# Nanobody swaps against a Sinorhizobium hemerythrin-like domain-containing protein

Target sequence: MTRQQRAVVWAKPAKEVARRLHPHFVREEEFALPPLSLLGALATGKLAPGMTDVLALTDRLEAELSGMLGEHKEIVAALGDLVAAVKAENMPKYTVFAQKLVLHARTEEEVLYPAAILVGHYVKRVLGR

Starting nanobody, numbered sequentially rather than by an antibody scheme: QVQLVETGGGLVQTGGSLRLSCKASGRTFGLSALGWFRQAPGKERDFVAKIGLFYGFITYADSVKGRFTISRDNASNMVYLLMNNLKPEDTAVYYCAALIGGGGGGRADDSNAYWGQGTQVTVSS

Computed backbone of the complex, before any changes:
């Protein structure tokens, strides 16, 4: 297989990964991750009325959670296609990149999204309606 | 309350440069981005640039692409707008903004943002 043929083989899966990642990261930055910024203050018992600003974001995360998880599944599948395409090329940086993103997605599903949702529930209970 | 203080405005000739600074301080919750907007006399406040707080994605208005550069210093809680090749149509009051929810499509209303007091930029011909 020529260098040009090898480049063609993995270019399509790489573009598919990028196409799926960008809008997902935009949504995370908009509403899924910002509520986590409250954790430091909440852990020390410091409450402020302005914390209710996150409730629109945490409500949106709850409403869209199944969609966010579905996007993770699609991204993980696309990463699997990329790894399979670059395996014959011995390009370990793409395999490491894929492993880190899978771990990141799992960490979001198991820790970060639940934590953000709990922040919203806690703030509603102690500060708002 | 979040406080946003802009500095660096002034009078400059066409083709000139200015660097605006904004210091964010106080309690800020749920922020997704910091950015710059501007309001020319008789016009609505228009989006200029923003930088995301988690992944650092940068978005520019089409009218300033290639001329303006937004950057952020996490350690000092500063955001900057380097404005090169300034034109008379860039004349406006420039506002620093702290955005909640990203402001969909680079826009934000007052209910989704905290605003600074503004700094005047005047570009003379």
């Amino acid at each position: 297989m020529t260098r040009q043929q090898r480049a063609v083989v993995w270019a399509k899966p790489a573009k598919e990964v990028a196409r799926r990642l960008h809008p997902h990261f935009v949504r995370e930055e908009e509403f899924a991750l910002p509520p986590l910024s409250l954790l430091g203050a909440l852990a020390t018992g410091k409450l402020a009325p302005g914390m209710t600003d996150v409730l629109a974001l945490t409500d949106r995360l709850e409403a869209e959670l199944s969609g966010m998880l579905g996007e993770h599944k699609e991204i993980v599948a696309a990463l699997g296609d990329l790894v399979a395409a670059v395996k014959a090329e011995n390009m370990p940086k793409y395999t490491v990149f894929a492993q880190k993103l899978v771990l990141h997605a799992r960490t979001e599903e198991e820790v970060l999204y639940p934590a953000a949702i709990l922040v919203g529930h806690y703030v509603k209970r102690v500060l708002g309606r | 309350q979040v406080q946003l203080v802009e500095t660096g405005g002034g009078l400059v000739q066409t083709g000139g440069s200015l660097r605006l600074s904004c210091k964010a301080s106080g309690r800020t919750f749920g922020l997704s981005a910091l950015g710059w907007f501007r309001q020319a006399p008789g016009k609505e406040r228009d989006f200029v640039a923003k930088i995301g707080l988690f992944y650092g994605f940068i978005t520019y208005a089409d009218s300033v692409k290639g001329r303006f550069t937004i950057s952020r210093d996490n350690a000092s809680n500063m955001v900057y707008l380097l404005m090169n090749n300034l034109k008379p149509e860039d004349t406006a009051v420039y506002y620093c903004a702290a955005l909640i929810g990203g402001g969909g499509g680079g826009r934000a209303d007052d209910s989704n943002a905290y605003w600074g007091q503004g700094t005047q930029v005047t570009v003379s011909s």

All structures and binding effects described here were predicted, not measured.

## Round 1: G52I and F54V

In the binder's CDR2, G52 grazed target E29, while F54 lay against target E29, L33 and P34 and hydrogen-bonded to E29 through its backbone. The variant looked like a far worse binder than the parent in the prediction. It could not be placed reliably, and neither swap could be blamed individually.

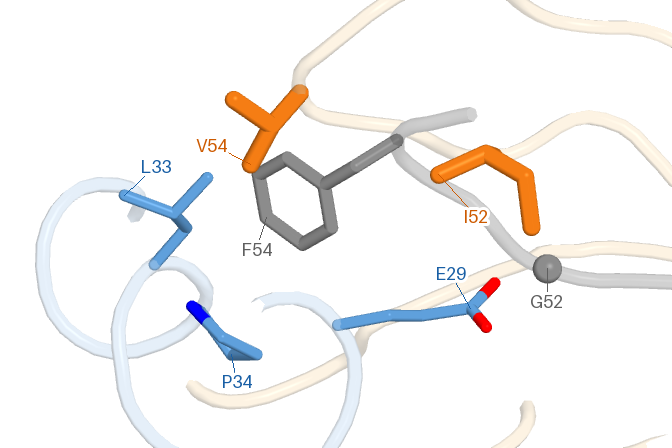
F54V and G52I near target E29, L33 and P34, with old side chains gray, new ones orange and target residues blue. Here and below, any dashes link polar atoms that lie close in one sampled model; the text follows the consensus of the predictions, so the two can differ.

## Round 2: S32I

Binder S32, in CDR1, rested against target E30. S32I was predicted to leave the nanobody a much poorer binder than the parent. No dependable pose emerged; a bulkier, nonpolar side chain may have fitted badly beside the glutamate.

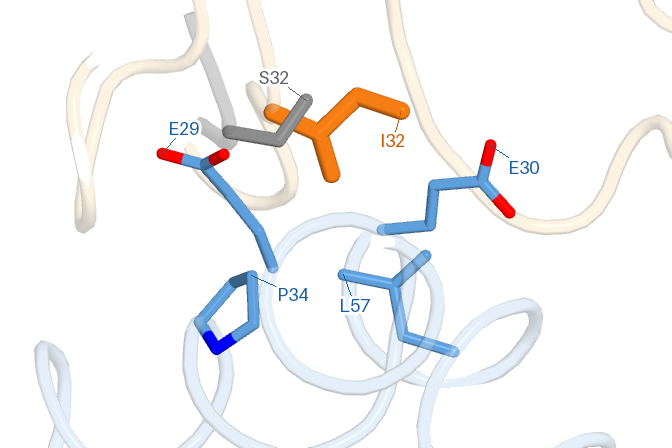
S32I with target E29, E30, P34 and L57.

## Round 3: I100L

In CDR3, binder I100 leaned on target D53 and L57. Predicted binding held steady, and the parent stayed. Leucine kept D53 but lost L57, perhaps offset by small changes elsewhere, including a hydrogen bond from binder Y55 to target E108.

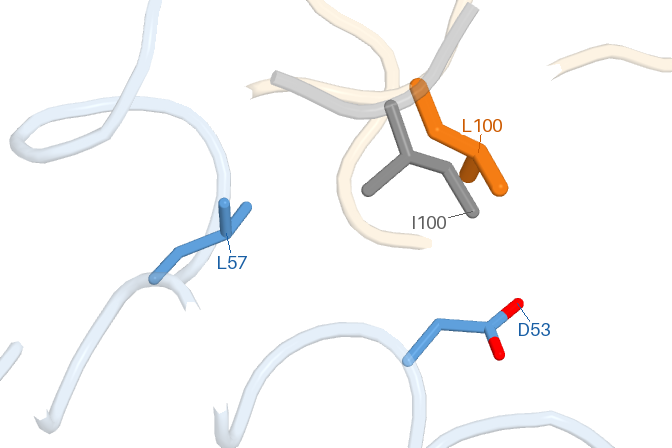
I100L with target D53 and L57.

## Round 4: G52E and F57Q

Binder G52 skimmed target E29, and binder F57, also in CDR2, met target F25. Relative to the parent, the pair greatly weakened the modelled association. The pose became uncertain. Either an acid next to E29 or the loss of an aromatic partner for F25 could have been responsible.

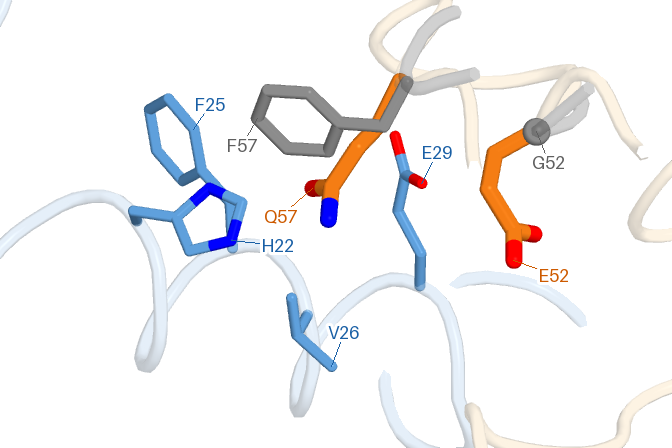
F57Q and G52E with target H22, F25, V26 and E29.

## Round 5: S32R and L53N

Binder S32 sat against target E30, and CDR2's L53 only brushed target E29. I'd call this pair a heavy loser for predicted binding. No trustworthy pose was found, although arginine could in principle pair with E30. Together with S32I, this hinted that position 32 had little room.

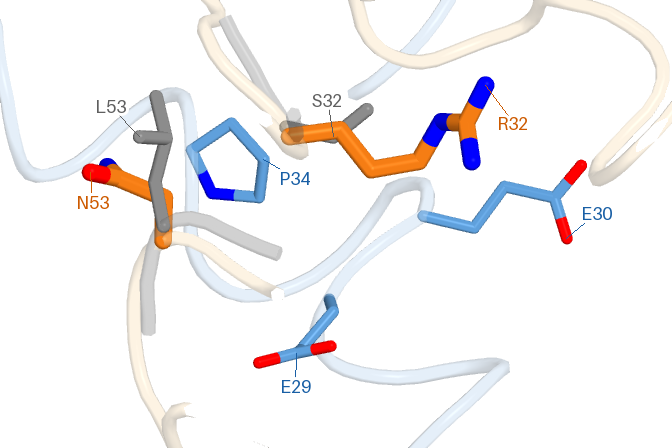
S32R and L53N with target E29, E30 and P34.

## Round 6: G30Y and Y55L

CDR1's G30 lightly touched target P34, S37, L38, V54 and L57. Binder Y55 covered target F25, E29 and L33, hydrogen-bonding to E28 and, through its backbone, to E29. Of parent and variant, the better predicted binder was the parent, by far. The variant had no reliable placement, possibly from crowding at 30 or losing the ring at 55.

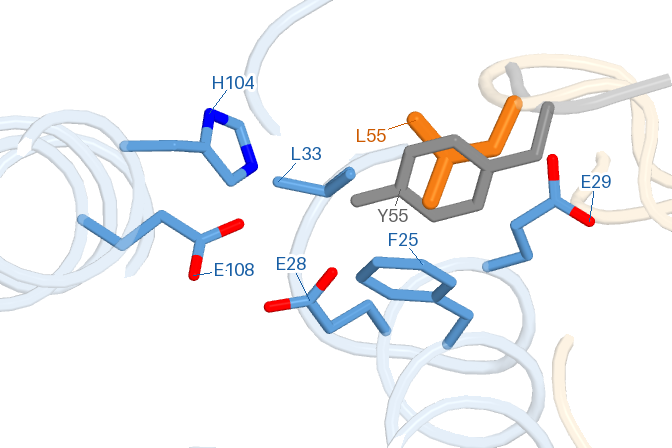
Y55L with target F25, E28, E29, L33, H104 and E108.

## Round 7: L31I and S32N

Binder L31 just reached target P34, and its neighbor S32 contacted target E30. The modelled variant looked like a worse binder than the parent. Its pose was unresolved. Even a modest polar enlargement at 32 may have been unwelcome, though L31I could also have been the cause.

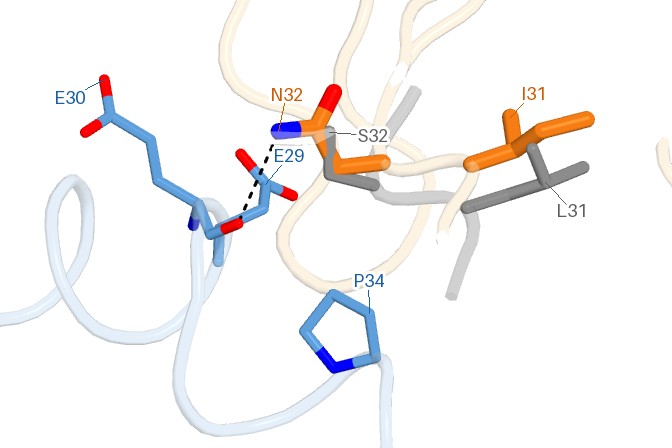
S32N and L31I with target E29, E30 and P34.

## Round 8: L53S and F54V

Binder L53 had marginal contact with target E29, while F54 engaged target E29, L33 and P34. The pair was predicted to make a better binder, and the variant became the parent.

Valine kept the phenylalanine's contacts, including the backbone hydrogen bond, and serine grazed E29 and P34. The pose shifted: binder F29 left target L38, A48 and M51, while binder R27 and T28 reached M51, and T28 also met G50. Smaller CDR2 side chains may have let the nanobody reseat. With F54V tolerated here, G52I became the likelier culprit in round 1.

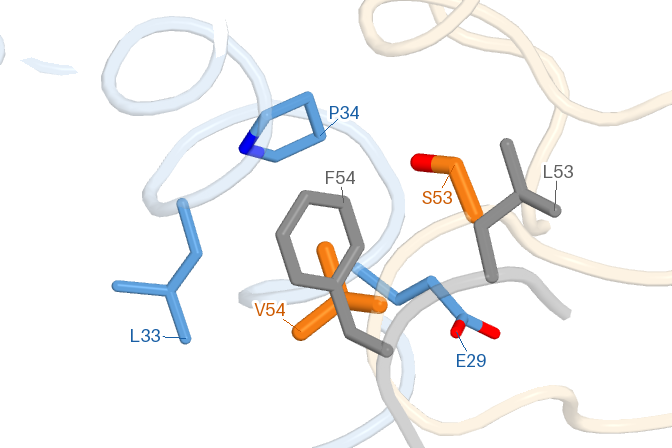
F54V and L53S with target E29, L33 and P34.

## Round 9: G56N and I100H

CDR2's G56 made a backbone hydrogen bond to target E29, and binder I100 lay against target L57. Predicted binding held steady, so neither swap was kept. Asparagine preserved the bond, while histidine only skimmed target A56. A new backbone hydrogen bond between binder G102 and target E30 may have made up for lost packing.

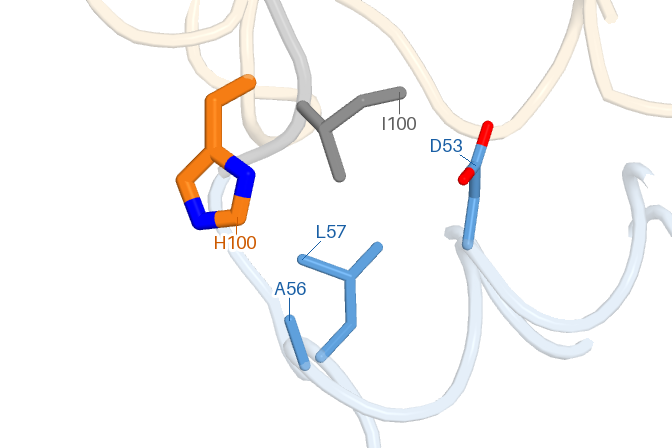
I100H with target D53, A56 and L57.

## Round 10: L31I and G103F

Binder L31 by now nestled among target L38, D53, V54 and L57, while CDR3's G103 brushed target E30. Relative to the parent, the pair weakened the computed association. Isoleucine merely grazed target P34, phenylalanine found no stable partner, and the pose shifted, pulling binder R27 and T28 off target M51. Isoleucine's earlier branching may have fitted the leucine's niche poorly, though it was never tested alone.

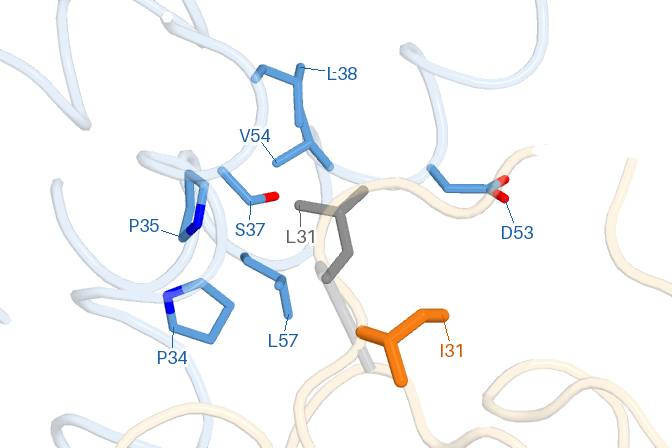
L31I with target P34, P35, S37, L38, D53, V54 and L57.

## Round 11: R27Y

CDR1's R27 lay across target A41, A48 and M51. I'd call R27Y a winner for predicted binding, and it was carried forward. Tyrosine kept those contacts and added target L38, although binder T28 lost touch with the target. An aromatic ring probably suited this nonpolar patch better than a flexible, charged side chain.

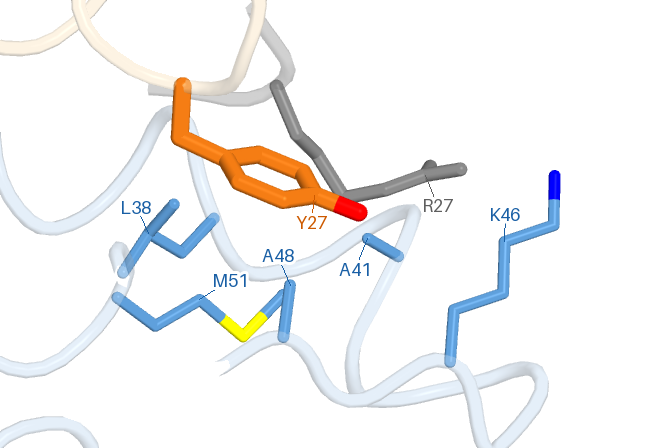
R27Y with target L38, A41, K46, A48 and M51.

## Round 12: T28I and Y55F

Binder T28 had no persistent target contact. Binder Y55 covered target F25, E29 and L33 and hydrogen-bonded to E28 and E29. Of the two designs, the better predicted binder was the variant, which became the parent.

Phenylalanine lost the E28 bond but kept the rest, suggesting that the ring mattered more than the hydroxyl. Isoleucine only grazed target D53, but neighboring binder Y27 gained hydrogen bonds to D53 and the backbone of target G50. That may explain the improvement, which could not be assigned to either swap alone.

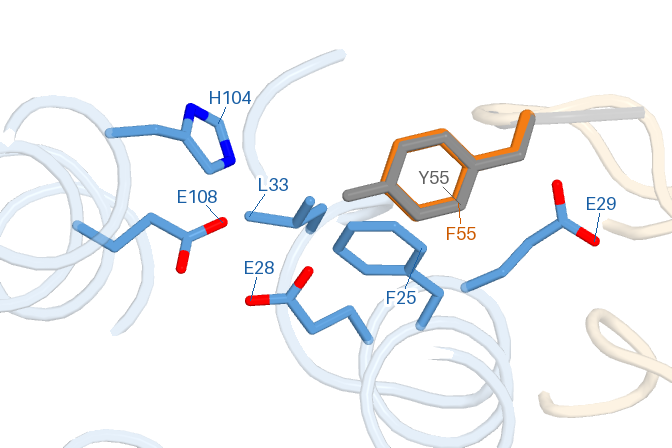
Y55F with target F25, E28, E29, L33, H104 and E108.

## Round 13: G56Q and Y114R

Binder G56 bonded to target E29 through its backbone, and CDR3's Y114 lay against target D53 and hydrogen-bonded to it. The variant looked like a far worse binder than the parent in the model. Glutamine kept the backbone bond and arginine formed a salt bridge with D53, but binder Y27 lost its hydrogen bonds. The new charge pair apparently did not compensate.

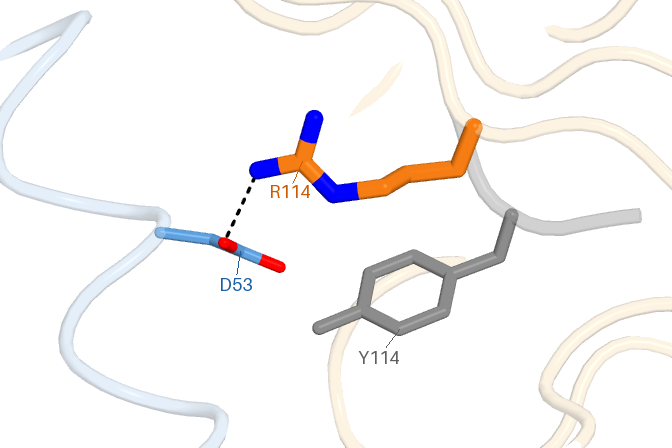
Y114R with target D53.

## Round 14: G52V and Y114L

Binder G52 sat at the edge of target E29, and binder Y114 held target D53. The pair was predicted to leave a much poorer binder than the parent. No reliable pose remained. Leucine lacks the tyrosine's hydroxyl, and every replacement of G52 had lost its pose, suggesting a need for glycine, though each came with another swap.

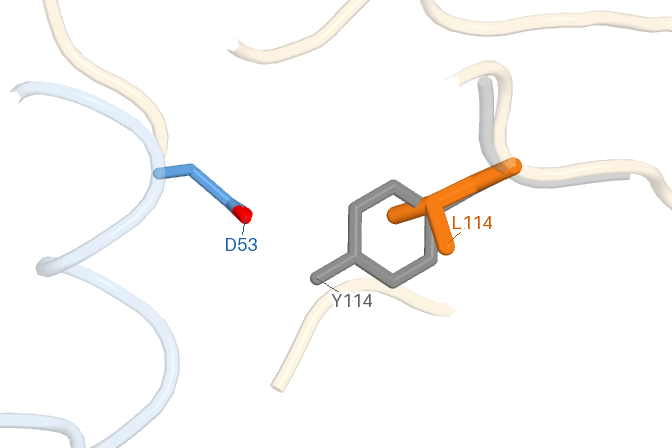
Y114L with target D53, the variant laid onto the parent's pose.

## Round 15: G56Y

Binder G56 contacted target E29 through a backbone hydrogen bond. With G56Y, predicted binding deteriorated sharply. That bond survived, yet binder Y27 again lost its hydrogen bonds to target G50 and D53. The local contacts did not explain this. Large side chains may have strained the CDR2 turn, whereas asparagine, tolerated in round 9, more readily adopts glycine-like backbone shapes.

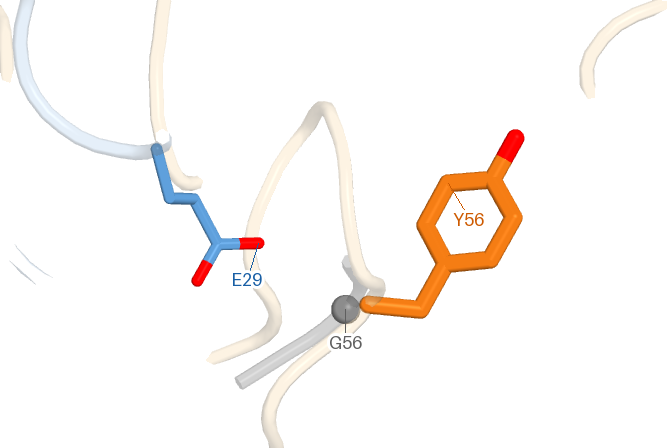
G56Y with target E29.

## Round 16: Y27N and L31Q

Binder Y27 spanned target L38, A48, G50, M51 and D53, hydrogen-bonding to G50 and D53. Binder L31 lay among target P34, D53, V54 and L57, its backbone bonded to S37. Relative to the parent, the pair greatly weakened the predicted association. The variant could not be placed with confidence, probably because polar amides replaced CDR1's main hydrophobic anchors.

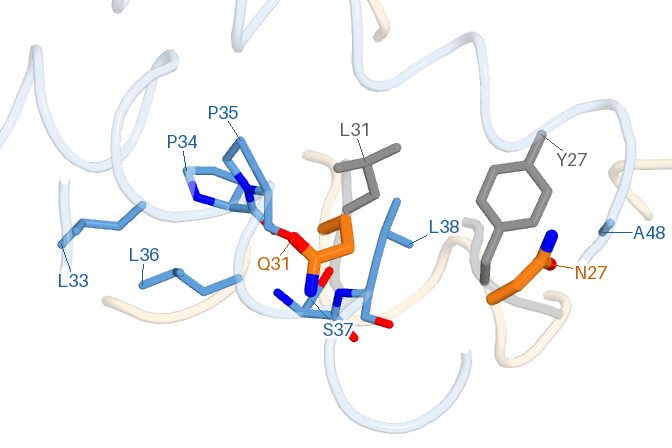
L31Q and Y27N with target L33, P34, P35, L36, S37, L38 and A48, the variant laid onto the parent's pose.

## The best design and what the target favors

The best design came from round 12 and carried R27Y, T28I, L53S, F54V and Y55F. It was predicted to bind far better than the start, with a confidently modelled interface.

Final sequence: QVQLVETGGGLVQTGGSLRLSCKASGYIFGLSALGWFRQAPGKERDFVAKIGSVFGFITYADSVKGRFTISRDNASNMVYLLMNNLKPEDTAVYYCAALIGGGGGGRADDSNAYWGQGTQVTVSS

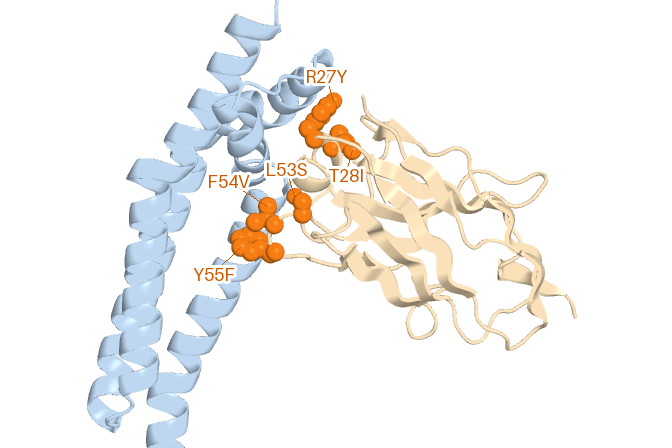
The whole final complex, with the target pale blue, the binder pale orange and side chains that differ from the start as orange spheres.

In CDR1, the predictions favor tyrosine at 27, covering target L38, A48 and M51 while hydrogen-bonding to G50 and D53. They also favor leucine at 31, against target P34, V54 and L57, with the binder's backbone at 30 and 31 bonded to target S37.

In CDR2, they favor a backbone that cradles target E29 with hydrogen bonds from positions 54 to 57, helped by CDR3's G104. Valine suffices at 54, alongside serine at 53, and aromatic rings at 55 and 57 suit target F25. In CDR3, they favor keeping Y114 on target D53, while position 100 appears more forgiving.

The predictions argue against enlarging S32, placing large side chains at 56, or making 27 and 31 small or polar. Replacing G52, G30 or Y114 also looks risky, although the evidence for those positions, like that against polar swaps at 27 and 31, came only from paired swaps.